Q: Which surface of the target, a DUF493 domain-containing protein from Cytophagales, does this nanobody cover?
Target: MQKFTSENFKEKLENTLNFPALYMFKFIVEDEKQDEVKKLFPGHDVKTKASSKGKYVSITAQVMMPSSDAIINTYLEAAKIEGIIAL
Starting nanobody: QVKLEESGGGSVQTGGSLRLTCAASGRTSSIAAMGWFRQAPGKEREFVSGIGSDGSPIGYADSVKGRFTISRDNAKNTVDLQMNSLKPEDTAIYYCAALLIEEYDDVFRLKLYWGQGTQVTVSS

Structure prediction before any mutation:
Amino acid sequence: MQKFTSENFKEKLENTLNFPALYMFKFIVEDEKQDEVKKLFPGHDVKTKASSKGKYVSITAQVMMPSSDAIINTYLEAAKIEGIIAL
Amino acid sequence: QVKLEESGGGSVQTGGSLRLTCAASGRTSSIAAMGWFRQAPGKEREFVSGIGSDGSPIGYADSVKGRFTISRDNAKNTVDLQMNSLKPEDTAIYYCAALLIEEYDDVFRLKLYWGQGTQVTVSS
């Protein structure tokens, strides 16, 4: 199984995107954590979709990002949210 | 596989300065970013500042912008937070954090390693 490291992730972003770039953040969290995720994207439209049982929610934000470091900083801030999954 | 040790906390009067240091060991080549978070009593842990693997600052919380400076020494695998013009509102436990991002197919695993925390107390 190929493992993608953090150094590979930044390189992949820079090889794939031309900045500034419209980047799609997608997260899955427990329902009670969705406001914490929304705080990462003030002033942006965020789409939410609840699971069939309502325990989890997916949150999608498309944001014009100025750099790969800005994207990685968003993941740094998001990573403190318990149980968060990034897609 | 990443261990983080903070130092430099303490007590200081309003307007004073402190410098926090975080030493990283283990799989440090896999770290995408490092940063500082803080938690005041009765409050949620909040982001303070982040720094990229190349040593460039990547973010500051609005509440610390212009007063705090994050920097990195890649040779020593240490990250410093220089805190100037401290206010009582800066009183908190400060935690060093290291972010690893692992991709498996279409899923990113965000792993955040934490230090033990260091107390900063700013008296009026």

A: It covers one face of the helix from Asp69 to Lys80, the N-terminal stretch around Ser6 and Phe9, and the tail at Ala86. Numbering is sequential along each chain, without an antibody scheme. The structures and binding effects here are computed estimates, and none has been measured.

Q: The nanobody's Ala32, in CDR1, grazes the target's Ser6 and Ile72. Should Ala32 to Tyr go into affinity maturation?

A: No; it is predicted to undermine binding badly. No reliable pose emerges, perhaps because the ring is too large for the gap.

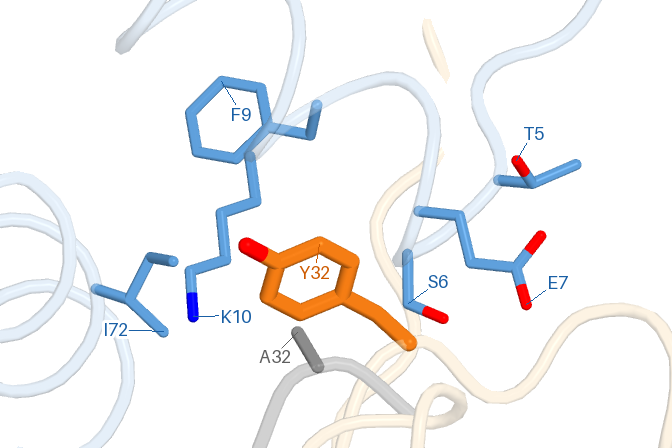
Ala32 to Tyr near Ser6, Phe9 and Ile72, with the old side chain gray, the new one orange and target residues blue. Only one of the repeated predictions is pictured each time, with dashes for its possible hydrogen bonds; only those that persist from model to model count as bonds in the text.

Q: In CDR3, Leu99 rests on the target's Tyr75 and Leu76. Phe108 contacts the target's Phe9, Ala86 and Leu87, with a backbone hydrogen bond to Ala86. Is Leu99 to Arg with Phe108 to Met an upgrade?

A: No, a steep predicted downgrade, with no dependable placement. Burying a charge or losing an aromatic ring could each be costly.

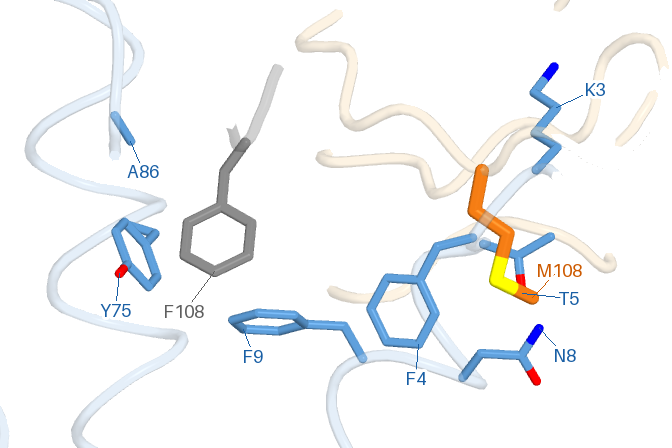
Phe108 to Met, with the target's Phe9, Tyr75 and Ala86.

Q: Gly50, in CDR2, brushes the target's Asn73 and Leu76. Would Gly50 to Leu plus Leu99 to Tyr, at that Tyr75 and Leu76 contact, be a gain or a loss?

A: A large predicted loss, leaving the pose uncertain. Both mutations add bulk against the helix, so either might crowd it.

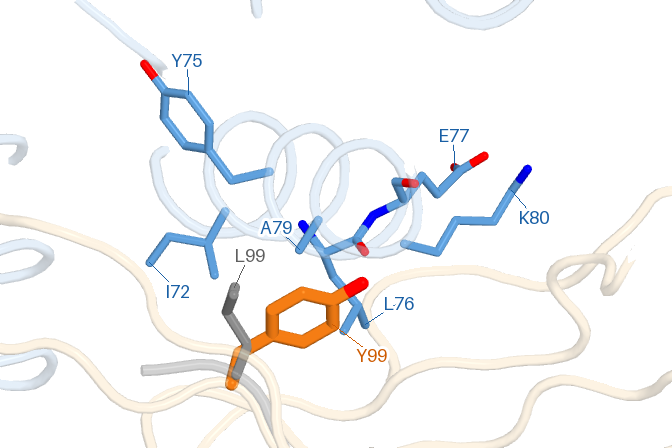
Leu99 to Tyr, with the target's Tyr75 and Leu76.

Q: Back at the light contact with Ser6 and Ile72, is Ala32 to Val a help, a hindrance or neither?

A: A help, in the prediction, and this variant becomes the incumbent. Val32 packs against the target's Phe9 and Ile72. It seems to fill a small hydrophobic space that cannot take tyrosine.

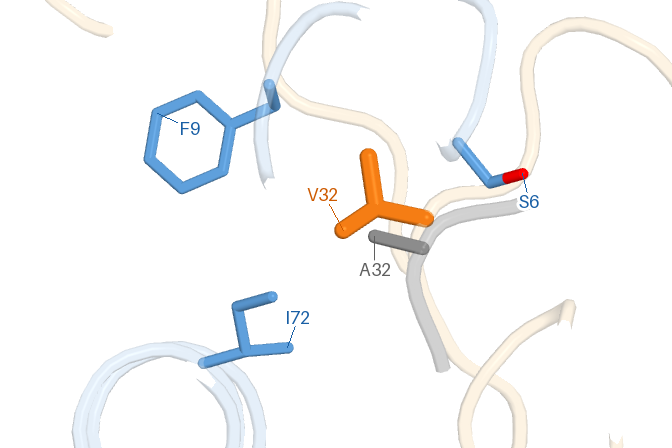
Ala32 to Val, with the target's Ser6, Phe9 and Ile72.

Q: What's the verdict on Leu99 to Arg alone, against Tyr75 and Leu76?

A: Very unfavourable for predicted binding, with no trustworthy pose. This mutation is damaging by itself, probably because it puts a charge into a hydrophobic contact where water cannot stabilize it.

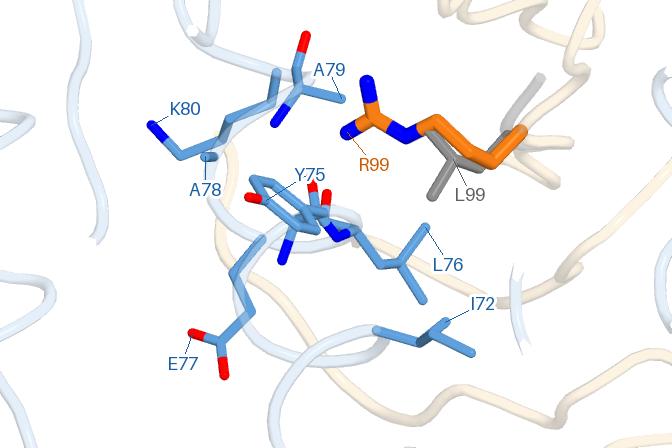
Leu99 to Arg, with the target's Tyr75, Leu76 and Ala79.

Q: Leu99 still lies on the helix, and Phe108 on Phe9 and Ala86. True or false: Leu99 to Gly with Phe108 to Tyr changes binding very little.

A: False; predicted binding deteriorates sharply and the pose is unresolved. Glycine would give up leucine's packing, though the added hydroxyl at 108 may share the blame.

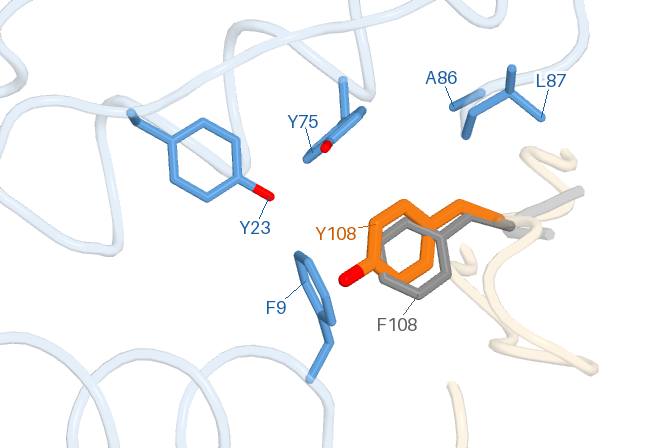
Phe108 to Tyr, with the target's Phe9, Tyr75 and Ala86.

Q: Ser29, in CDR1, has no consistent target contact, and Gly50 only skims Asn73 and Leu76. Should Ser29 to His with Gly50 to Met go forward?

A: No; the pair is expected to weaken binding greatly, and yields no convincing complex. Crowding at 50 would fit the earlier leucine result, but neither mutation is isolated.

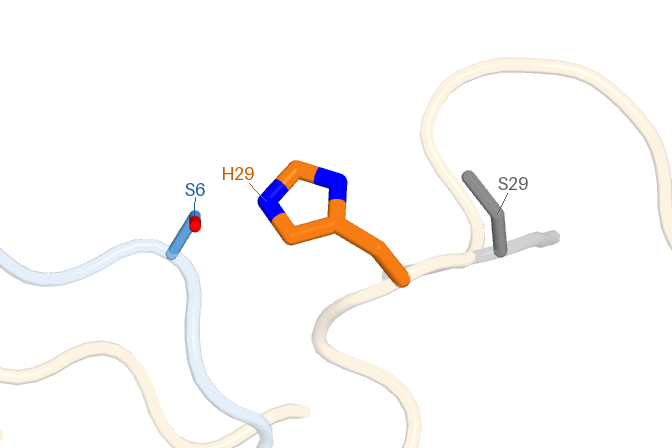
Ser29 to His, with the target's Ser6.

Q: In the incumbent, CDR1's Ser30 has no stable contact, while CDR2's Gly59 grazes the target's Asn73. Is Ser30 to Asp with Gly59 to Ser an upgrade?

A: No, a major predicted downgrade, without a credible pose. Those sparse contacts don't explain it.

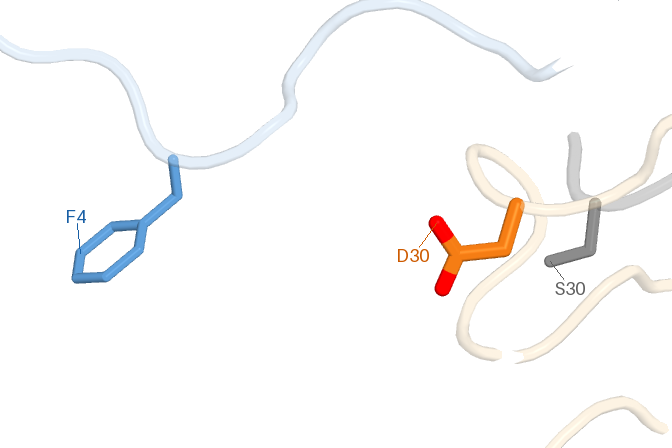
Ser30 to Asp, with the target's Phe4.

Q: In CDR2, Ser56 brushes the target's Asp69, and Ile58 lies against Asp69, Ile72 and Asn73. Would Ser56 to Thr with Ile58 to Thr be a gain or a loss?

A: A predicted gain, making this the incumbent. Thr56 packs on Asp69. Thr58 loses Ile72 but keeps its other contacts and hydrogen-bonds to Asn73, which framework Phe47 now also touches. Threonine offers both a methyl and a hydroxyl, which plausibly suits this polar end of the helix, though the two mutations cannot be credited separately.

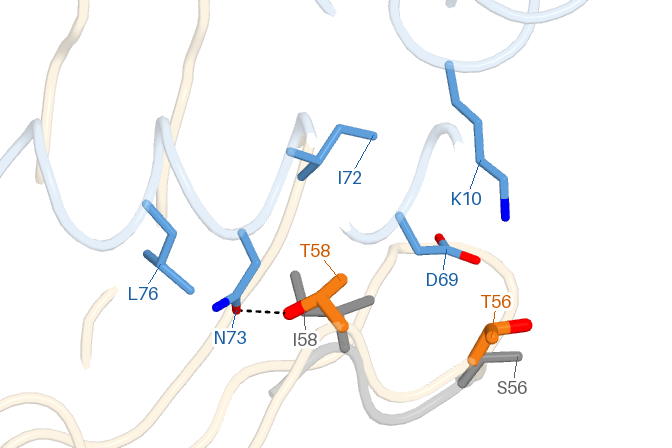
Ser56 to Thr and Ile58 to Thr, with the target's Asp69, Ile72 and Asn73.

Q: Ser29 now just reaches the target's Glu7, and CDR2's Gly52 has no lasting contact. Is Ser29 to Asp with Gly52 to Ser a help, a hindrance or neither?

A: A predicted help, and both mutations join the incumbent. Ser52 hydrogen-bonds to the target's Asp69. That may outweigh Asp29 sitting near the like-charged Glu7 and framework Trp114 losing the target's Lys80, but the pair leaves this unproven.

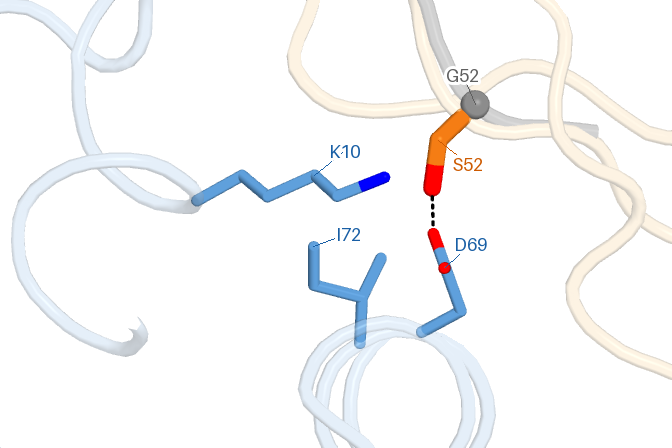
Gly52 to Ser, with the target's Lys10, Asp69 and Ile72.

Q: Leu100, in CDR3, makes no regular contact with the target. What's the verdict on Leu100 to Tyr?

A: Neutral; predicted binding is about the same, so the incumbent stays. The ring only grazes the target's Ser6, apparently too little to matter.

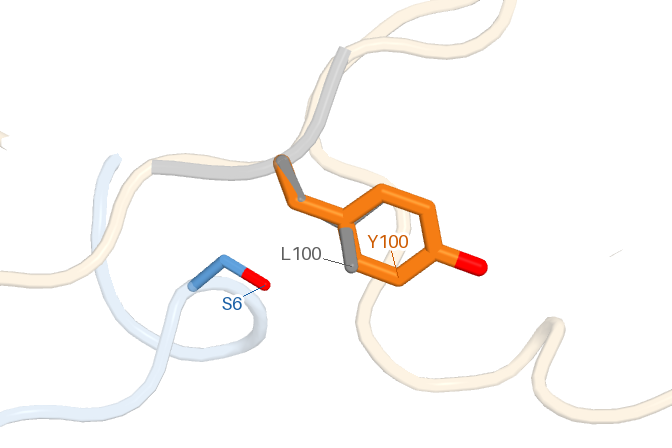
Leu100 to Tyr, with the target's Ser6.

Q: Val32 sits against the target's Ser6, Phe9 and Ile72, and CDR3's Leu110 against Tyr75, Ala79 and Ala86. True or false: Val32 to Met with Leu110 to Trp changes little.

A: False; modelled binding falls a long way. Met32 keeps only Phe9, and Trp110 loses Ala79. The nanobody's Ile101 also leaves Tyr75, and a new hydrogen bond from Gly59's backbone to Asn73 does not compensate. The larger side chains probably disturb a close fit.

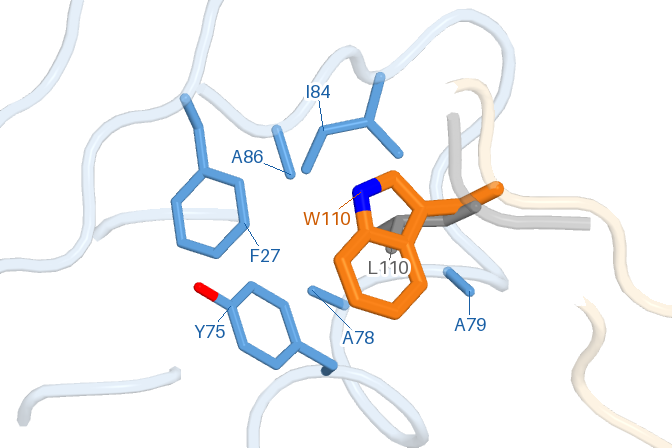
Leu110 to Trp, with the target's Tyr75, Ala79 and Ala86.

Q: CDR2's Asp54 forms a salt bridge with the target's Lys10, close to the like-charged Asp69. CDR3's Val107 skims Ile85, Ala86 and Leu87. Should Asp54 to Glu with Val107 to Trp advance?

A: Optional; predicted binding seems unaffected, and the incumbent remains. Glu54 keeps the bridge while avoiding Asp69, and Trp107 packs on the target's Met1 and Ile85. The nanobody's Arg27 and Glu103 gain hydrogen bonds to Thr5 and Ser6, respectively. However, Ser52 loses Asp69, Ile101 loses Tyr75 and Leu110 loses Ala86, so the changes may cancel.

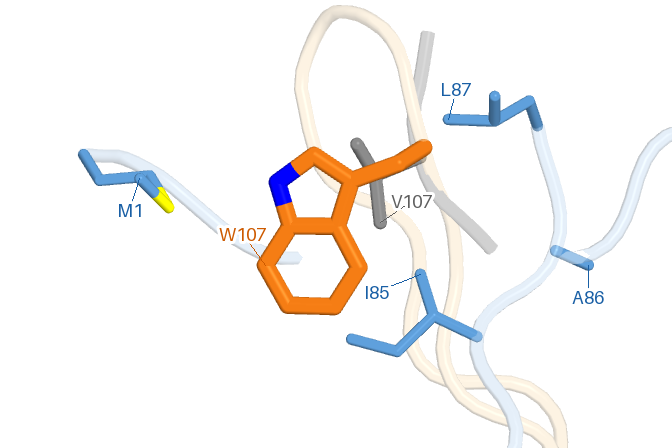
Val107 to Trp, with the target's Met1 and Ile85.

Q: CDR2's Pro57 lightly touches the target's Asp69, while Leu110 packs on Tyr75, Ala79 and Ala86. Is Pro57 to Lys with Leu110 to Glu an upgrade?

A: No, a large predicted downgrade. The nanobody adopts a different pose, with Lys57 grazing the target's Phe19 and Pro20, and Glu110 against Pro66. A carboxylate likely suits leucine's hydrophobic site poorly, although losing proline's rigidity could contribute.

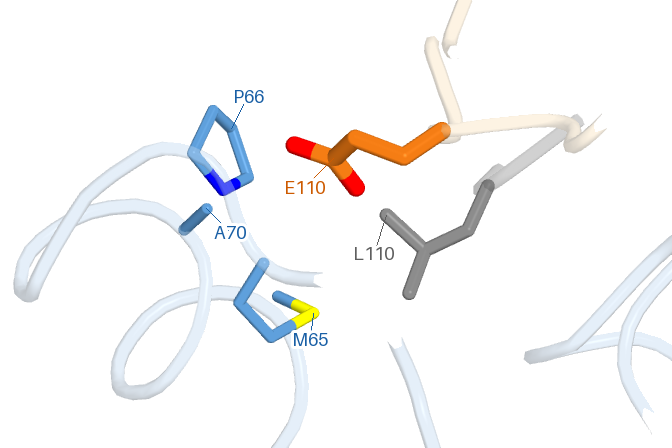
Leu110 to Glu, with the target's Met65, Pro66 and Ala70.

Q: In CDR3, Glu103 touches the target's Phe9 and forms a salt bridge with Lys12, while Asp105 rests on Met1. Would Glu103 to Leu with Asp105 to Ala be a gain or a loss?

A: Neither, by prediction, so the incumbent holds. Leu103 merely brushes Gln2 and Phe4, Ala105 hardly reaches Met1, and Ile101 gains a hydrogen bond involving the backbone with Ser6. The salt bridge looks dispensable, perhaps because water competes for such charges.

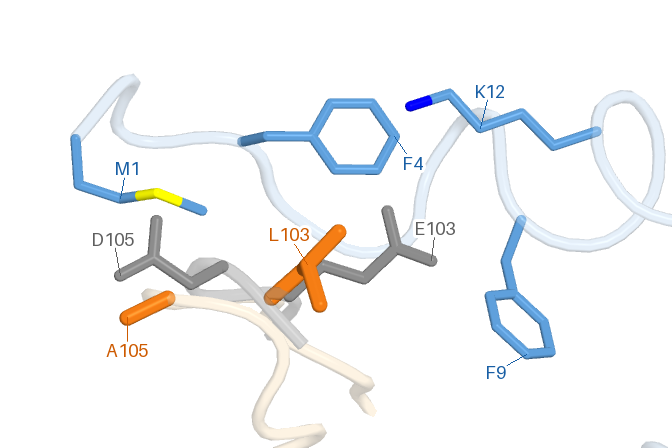
Glu103 to Leu and Asp105 to Ala, with the target's Met1, Phe4, Phe9 and Lys12.

Q: Leu100 still has no firm target contact. Is Leu100 to Val a help, a hindrance or neither?

A: Neither, really, in the prediction, and it isn't kept. Valine makes no steady contact either. Together with tyrosine, it suggests a tolerant position outside the interface core.

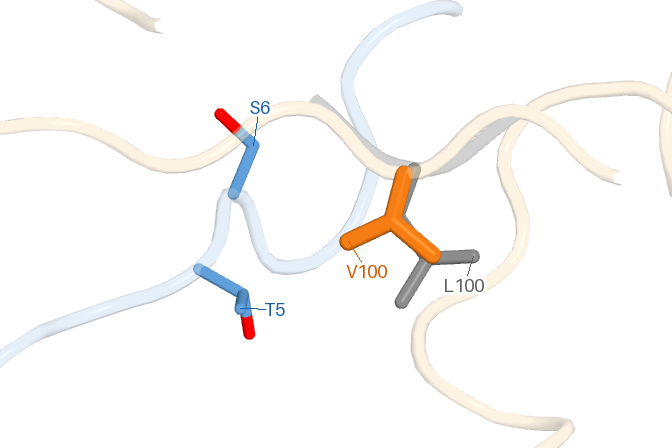
Leu100 to Val, with the target's Thr5 and Ser6.

Q: Gly50 grazes the target's Asn73 and Leu76, and CDR3's Tyr104 grazes Gln2 and Lys3. What's the verdict on Gly50 to Ala with Tyr104 to Asp?

A: Unfavourable, with weaker predicted binding. Ala50 keeps the same faint contacts, while Asp104 has no consistent ones. Even a methyl may be unwelcome at 50, but losing the tyrosine could equally be responsible.

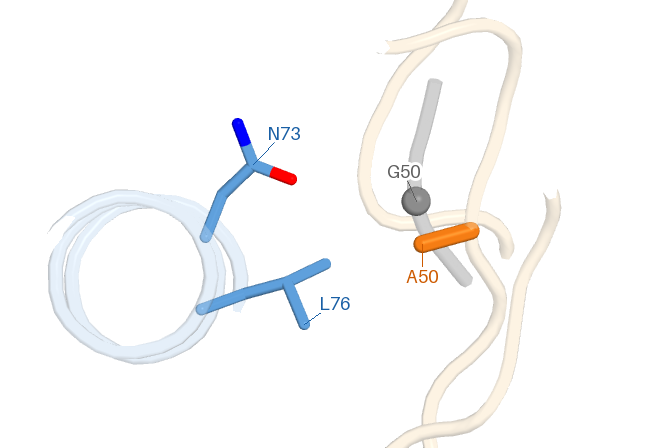
Gly50 to Ala, with the target's Asn73 and Leu76.

Q: Which design comes out best?

A: The incumbent carrying Ser29 to Asp, Ala32 to Val, Gly52 to Ser, Ser56 to Thr and Ile58 to Thr. It is predicted to bind far better than the start, with a confidently modelled interface.
Final nanobody: QVKLEESGGGSVQTGGSLRLTCAASGRTDSIVAMGWFRQAPGKEREFVSGISSDGTPTGYADSVKGRFTISRDNAKNTVDLQMNSLKPEDTAIYYCAALLIEEYDDVFRLKLYWGQGTQVTVSS

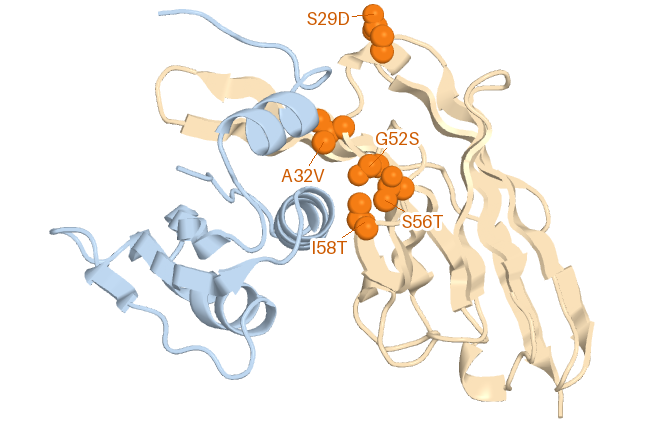
The final complex, with the target pale blue, the nanobody pale orange and the mutated side chains as orange spheres.

Q: What does this target want from a binder?

A: The predictions favor closely fitting hydrophobic side chains over the target's Phe9, Ile72, Tyr75, Leu76, Ala79 and Ala86. On the nanobody, that means valine at 32, leucines at 99 and 110, and Ile101 and Phe108, whose backbones also hydrogen-bond to the target. Phe37, Phe47 and Leu112 cover more of the helix, though they are never varied.

Around the target's Asp69 and Asn73, the predictions favor small hydroxyl-bearing residues at nanobody positions 52, 56 and 58. An acid at 54 pairs with the target's Lys10, while positions 100, 103, 105 and 107 appear tolerant.

They argue against a large ring at 32 or arginine at 99. On the weaker evidence of paired mutations, they also discourage other replacements of Leu99, changes to Phe108, bulk or charge at 110, and anything larger than glycine at 50.